The target is an ArsR-family transcriptional regulator from Methanobrevibacter, or possibly one domain of it. Its site is made largely of loops and adjoining helices, where acidic and basic side chains lie among nonpolar ones.

Target sequence: MKILISNLKGKELVEIAMKNQIDKLISVYSNYNETSLLDQYMTKENIKISTTNAIDACKQLTDIIRHQDTDDEIYVASDGNFLGSMLNFVANKEAADYIFYSFNNQIIQMPRLSINLSETKMKILKSLNETEQTAILIGKNIGISRAMVYKHINSLMEDGLVGQTKQYEKYYLTNAGKMLII

Starting minibinder, 67 residues: QITLEEALGMSLEEAQRLYGRAIRELEDYRANSEKNGLYPNPNVVFDKRRAIRTLKAAVKKLEARQQ

The two are predicted to dock like this:
Amino acid sequence: MKILISNLKGKELVEIAMKNQIDKLISVYSNYNETSLLDQYMTKENIKISTTNAIDACKQLTDIIRHQDTDDEIYVASDGNFLGSMLNFVANKEAADYIFYSFNNQIIQMPRLSINLSETKMKILKSLNETEQTAILIGKNIGISRAMVYKHINSLMEDGLVGQTKQYEKYYLTNAGKMLII
Amino acid sequence: QITLEEALGMSLEEAQRLYGRAIRELEDYRANSEKNGLYPNPNVVFDKRRAIRTLKAAVKKLEARQQ
């Protein structure tokens, strides 16, 4: 099936759905779910997303994509509000097939925007998800030298995925790092 | 990465077999990542999804040619 996941409500949603021959709409909302023009013409699901916790919002949106069948085509359409921005991030993280952005009655198909993370970097992120750690402990836990830990950590900090405490030179996951490894 | 042109050059049976294999490869990649406590690389997932999408389109077109 062609699955459209969107927080859009207006004619841009209709245009995307008709142009791409969408079979099912999954409408996501945070406050008030406005009736879509598509409600009477297609299979529709409405999912309220709690936005009080960014990690929880990210997990809920991720789970929506992961619950679809492996051979489903995943379309994501979003706008610039908080829910739309998080949906766009999740669409990239989960490798959605087609990503659209709506602004002032304009529909833009977005290119895939993703971070290229090595297996070693992913292991570092997973290790830090358990607790804050020094470079020595990270190296011990994932089986690499302290020098290699510093190299990968510096790249992860530059990307905003890892932070560092001043006093103990411990590293920790930022909220972005936590969201990325869901 | 198989192109749509390459896939359309196959028999329907061959395209269907590759389509089923592409689905299994993505499922295995995700299951292996979870089993080993690794998070799937989005670039790898996207490339595997592209292969599934291409083969699905080819199968659909080859089925239409038989009707």

All structures and outcomes here come from computational prediction, not measurement. Each variant is made from, and compared with, the best design so far, called the incumbent. Substitutions are always in the binder.

The first variant changes phenylalanine 46 to arginine in helix 3, where the ring rests on target Ala95 and Arg112. The substitution is a large predicted loss for binding, and the binder can no longer be placed reliably. A positive charge is probably a poor replacement for a ring lying between a methyl group and another arginine.

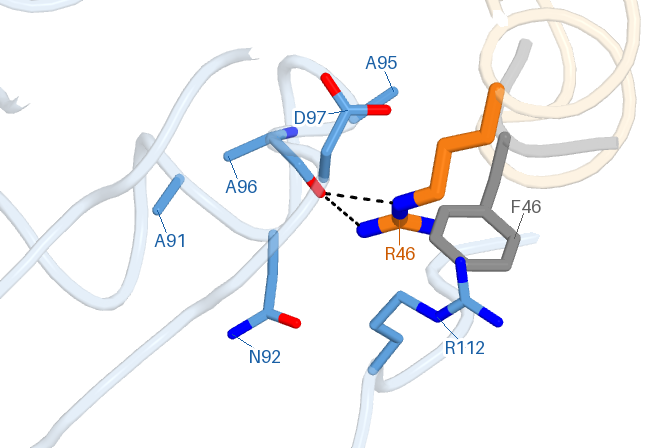
Phenylalanine 46 to arginine near target Ala95 and Arg112, with the old side chain gray, the new one orange and target residues blue. Here and below, any dashes link polar atoms that lie close in one sampled model; the text goes by what most predictions agree on, which may be fewer bonds.

Isoleucine 23 to valine and glutamate 27 to asparagine come together in helix 2. The isoleucine touches target Thr70 and Asp71, and the glutamate hydrogen-bonds to Thr70. The modelled interface is plausibly far less stable, with no dependable binding geometry. Both shorter side chains may fail to reach the target loop, though their effects cannot be separated.

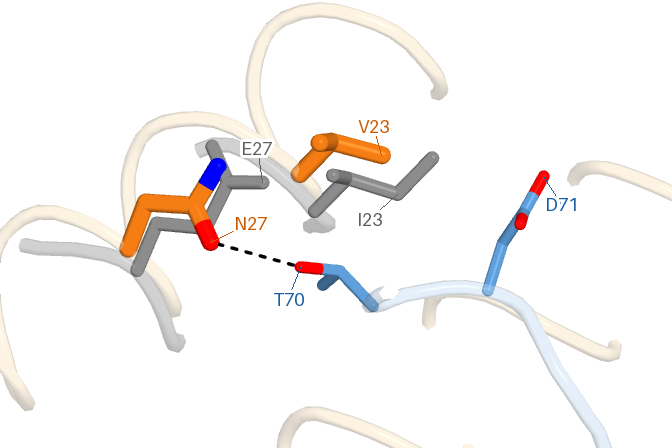
Isoleucine 23 to valine and glutamate 27 to asparagine beside target Thr70 and Asp71.

Arginine 53 to glutamine replaces a helix 3 residue that lies against target Glu73 and Tyr98 and forms a salt bridge with Asp97. Upon this substitution, the complex is predicted to form more readily, and the variant becomes the incumbent. Glutamine still touches target Glu73 and hydrogen-bonds to the backbone of Asp71 and Asp72. These bonds may be worth more than a salt bridge that competes with water.

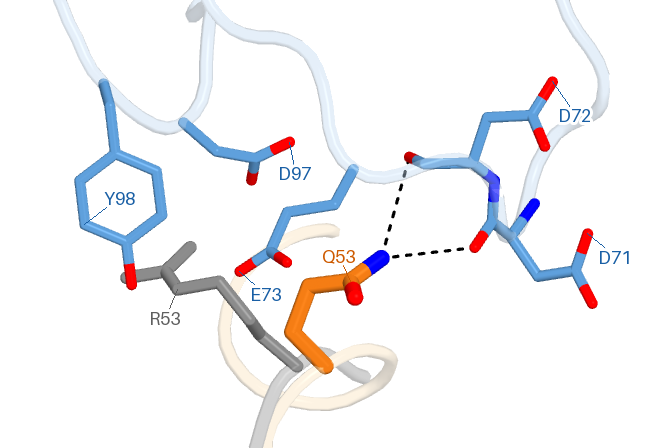
Arginine 53 to glutamine among target Asp71, Asp72, Glu73 and Asp97.

Isoleucine 23 to histidine alters the helix 2 contact with target Thr70 and Asp71. Predicted affinity is far lower than the incumbent's, and no trustworthy complex emerges. A flat, polar ring may fit poorly where a branched hydrocarbon meets the loop.

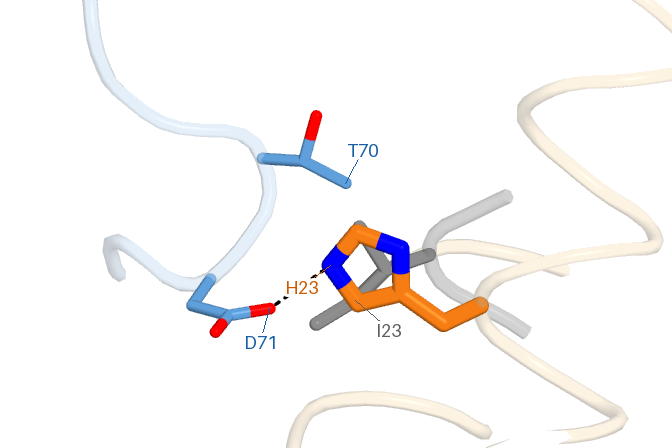
Isoleucine 23 to histidine beside target Thr70 and Asp71.

Phenylalanine 46 to tryptophan enlarges a ring that, in the incumbent, touches target Arg112. Computed scoring places this variant above the incumbent, and it is carried forward. The indole reaches both Ala95 and Arg112 of the target, suggesting that a broader aromatic face covers this patch better.

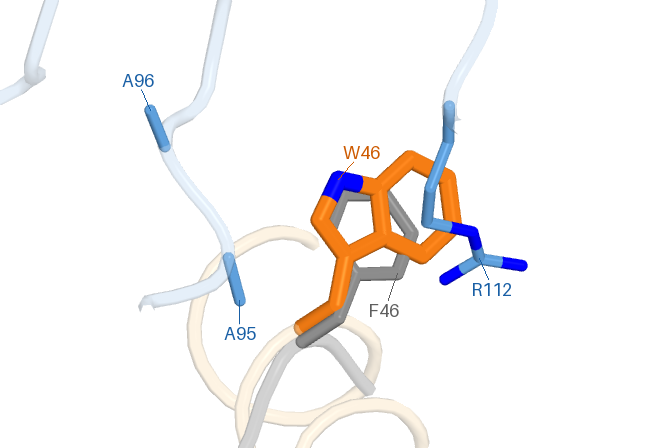
Phenylalanine 46 to tryptophan near target Ala95, Ala96 and Arg112.

Tyrosine 39 to aspartate is paired with tryptophan 46 to glutamate. The tyrosine, in the loop between helices 2 and 3, touches target Met122, Lys126 and Ile181, while the tryptophan covers Ala95 and Arg112. Contact with the target is expected to weaken greatly, and the binder's placement becomes uncertain. Either acid could be responsible, since each replaces aromatic packing with a charge that is costly to bury.

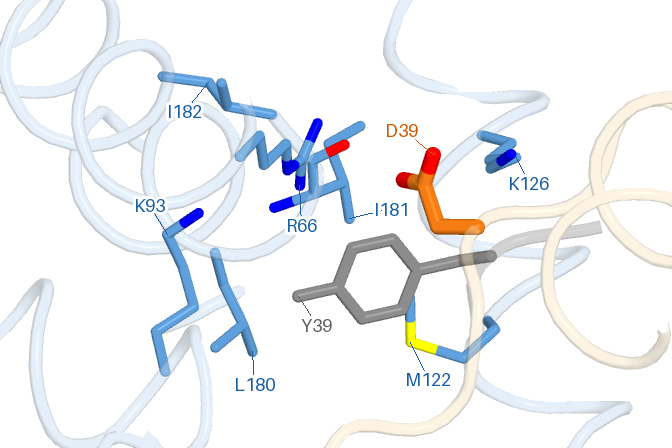
Tyrosine 39 to aspartate, overlaid on the earlier design's pose, near target Met122, Lys126 and Ile181.

Leucine 26 to glutamine, at a helix 2 contact with target Thr70, accompanies tryptophan 46 to glutamate at the patch formed by target Ala95 and Arg112. Together they are a large predicted loss for binding, leaving no reliable complex. Glu46 is shared with the preceding variant and is therefore the binder residue under suspicion, although it is never tested alone.

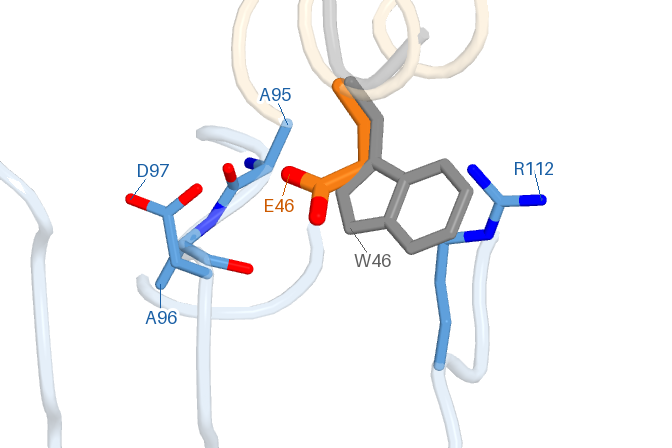
Tryptophan 46 to glutamate, overlaid on the earlier design's pose, near target Ala95, Asp97 and Arg112.

Leucine 38 to valine shortens a loop residue that touches target Glu119 and Lys123. The modelled interface is plausibly as stable as before, and the incumbent stays. Valine keeps only the Glu119 contact, so reaching target Lys123 seems to matter little.

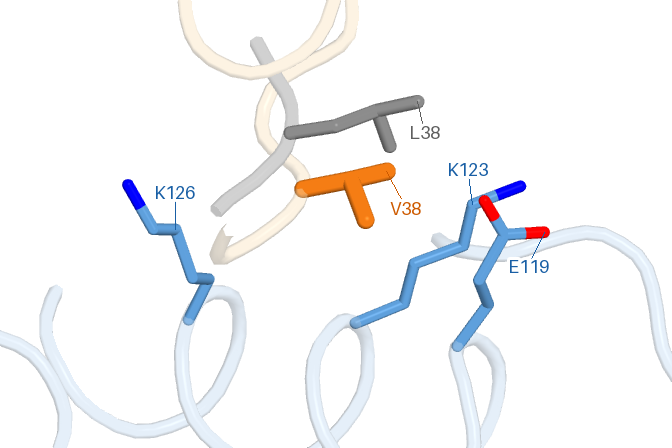
Leucine 38 to valine near target Glu119, Lys123 and Lys126.

Leucine 38 to glycine removes that same side chain, while glutamine 53 to lysine replaces the amide bonded to the backbone of target Asp71 and Asp72. The complex is predicted to form less readily. Glycine makes no consistent contact, and lysine touches target Glu73 and hydrogen-bonds to Tyr98. Binder Trp46 gains bonds to the target backbone, but binder Arg49 loses its bond to Ala95. Lost packing, a looser loop or the loss of glutamine's bonds could each contribute.

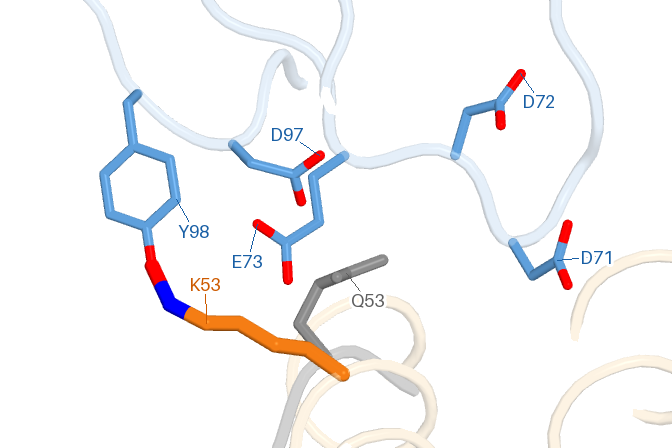
Glutamine 53 to lysine among target Asp71, Asp72, Glu73 and Tyr98.

Tryptophan 46 to arginine exchanges the ring on target Ala95 and Arg112 for a cation. Predicted affinity is lower than the incumbent's. The new side chain still touches Ala95 but sits close to target Arg112, making repulsion a likely cause. Neighbouring binder residues Asn43 and Val45 also lose contacts.

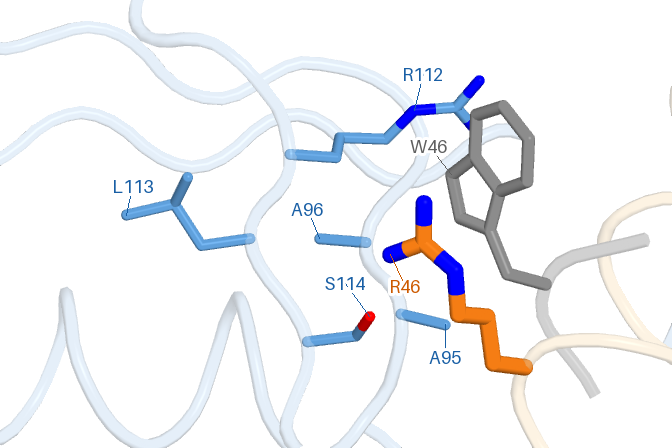
Tryptophan 46 to arginine near target Ala95, Arg112 and Ser114.

Arginine 49 to methionine changes a helix 3 residue that hydrogen-bonds to the backbone of target Asp72 and Ala95 and pairs with Asp97. The prediction ranks this variant far below the incumbent and yields no credible arrangement of the chains. Methionine is long but offers neither charge nor side-chain hydrogen-bond donors, which this acidic region probably needs.

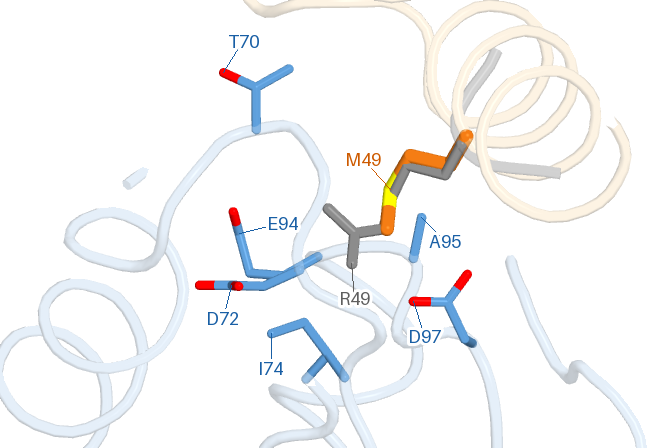
Arginine 49 to methionine, overlaid on the earlier design's pose, near target Asp72, Ala95 and Asp97.

Tyrosine 39 to lysine and tryptophan 46 to arginine replace the ring on target Met122, Lys126 and Ile181 and the ring on Ala95 and Arg112. When both are applied, modelled contact with the target weakens sharply, and the binder has no settled position. Arginine alone costs less in this incumbent, so lysine appears to add harm, perhaps by bringing another positive charge near target Lys126.

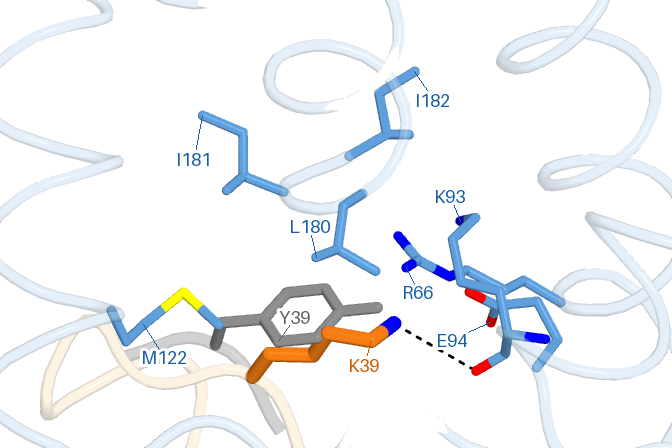
Tyrosine 39 to lysine near target Arg66, Lys93, Met122 and Ile181.

Glutamine 53 to leucine puts a hydrocarbon in place of the amide bonded to target Asp71 and Asp72. This is a predicted loss for binding. Leucine lies against target Glu73 and Asp97, and binder Arg49 trades its bond to the Ala95 backbone for one to Thr70. Packing alone apparently cannot replace glutamine's hydrogen bonds.

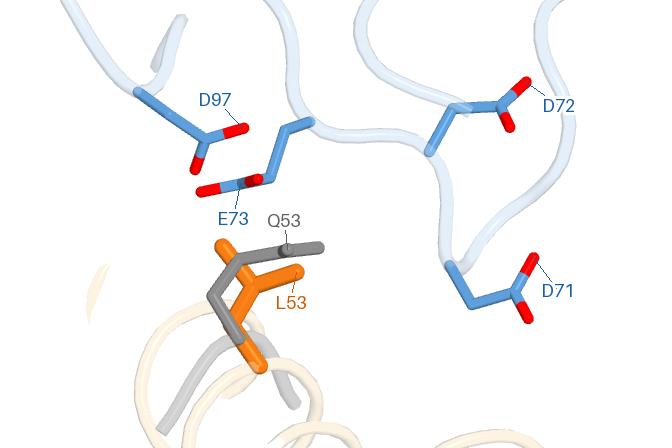
Glutamine 53 to leucine among target Asp71, Asp72, Glu73 and Asp97.

Tyrosine 39 to alanine and asparagine 41 to isoleucine both fall in the binder's loop. The tyrosine touches target Met122, Lys126 and Ile181, whereas the asparagine has no persistent partner. The modelled interface is plausibly more stable, and both substitutions are kept. Alanine retains target Ile181, isoleucine meets Leu117, Glu119 and Met122, and binder Leu38 shifts onto Met122 and Lys126. The gain may come from redistributed nonpolar packing, but neither substitution can be credited alone.

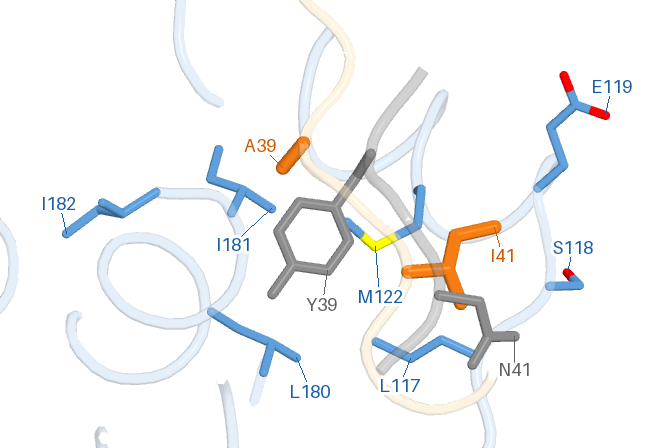
Tyrosine 39 to alanine and asparagine 41 to isoleucine near target Leu117, Glu119, Met122 and Ile181.

Isoleucine 52 to valine trims a helix 3 residue resting on target Asp71. The complex is predicted to form about as readily, so isoleucine stays. Valine preserves the contact, and binder Arg50 gains a salt bridge to target Asp97. The extra carbon seems dispensable.

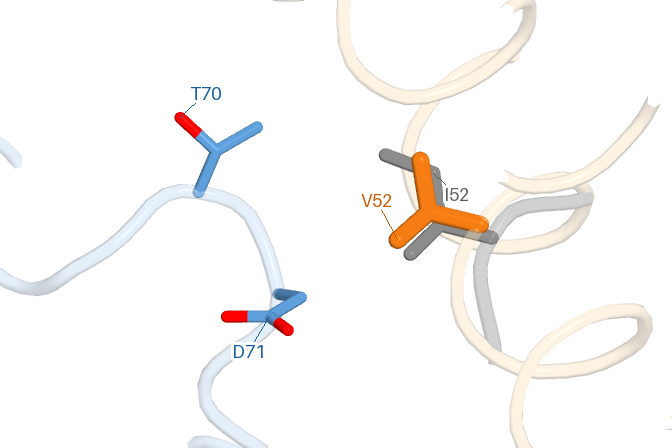
Isoleucine 52 to valine beside target Thr70 and Asp71.

Leucine 26 to methionine alters the helix 2 side chain lying on target Thr70. Predicted affinity is similar, and the incumbent is retained. Methionine touches the same threonine, suggesting that either nonpolar shape serves.

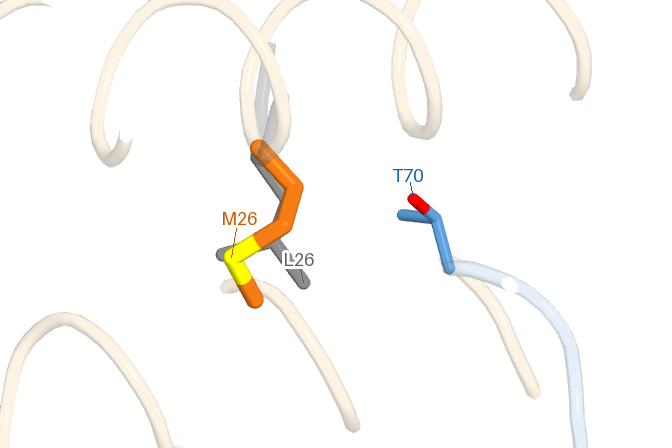
Leucine 26 to methionine beside target Thr70.

Glutamine 53 to glutamate adds a charge to the residue that bonds to the backbone of target Asp71 and Asp72 and touches Glu73 and Asp97. Computed scoring places the variant below the incumbent. Glutamate forms a salt bridge with target Arg112 but lies near Asp97, and binder Tyr19 loses its hold on Asp71. Repulsion and the carboxylate's inability to donate hydrogen bonds probably outweigh the new pairing.

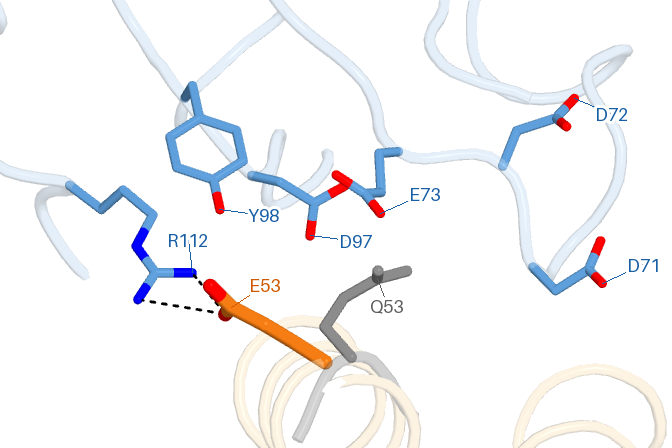
Glutamine 53 to glutamate among target Asp71, Asp72, Asp97 and Arg112.

The best design overall carries tyrosine 39 to alanine, asparagine 41 to isoleucine, phenylalanine 46 to tryptophan and arginine 53 to glutamine. Its interface is confidently modelled, and its predicted binding is far better than that of the starting design.

Final sequence: QITLEEALGMSLEEAQRLYGRAIRELEDYRANSEKNGLAPIPNVVWDKRRAIQTLKAAVKKLEARQQ

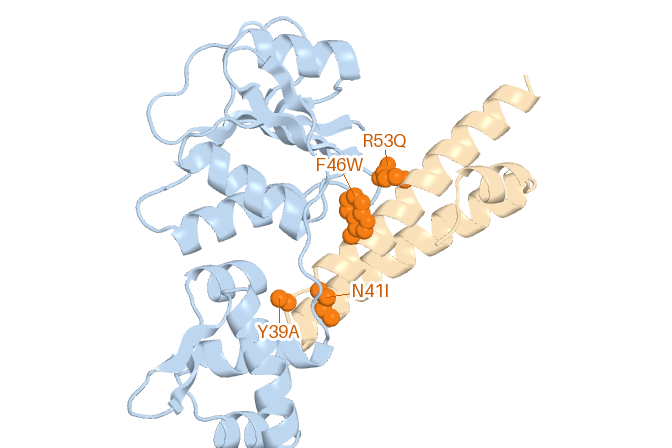
The whole final complex, with the target pale blue, the binder pale orange and side chains that differ from the start as orange spheres.

The predictions favor a binder anchored by helix 3. They prefer a large aromatic at position 46 against target Ala95 and Arg112, arginine at 49 to engage the target backbone and Asp97, and glutamine at 53 to bond to the backbone of target Asp71 and Asp72. In the binder's loop, they favor alanine at 39 together with isoleucine at 41, facing the nonpolar patch of target Leu117, Met122 and Ile181. On helix 2, they support keeping Ile23 and Glu27 against the target loop around Thr70. Conservative nonpolar exchanges at binder positions 26, 38 and 52 make little difference. The predictions disfavor histidine at 23, methionine at 49, arginine at 46, and a charged residue or leucine at 53. Charge at 39 and glutamate at 46 also look best avoided, although these, like lysine at 53, appear only in paired substitutions.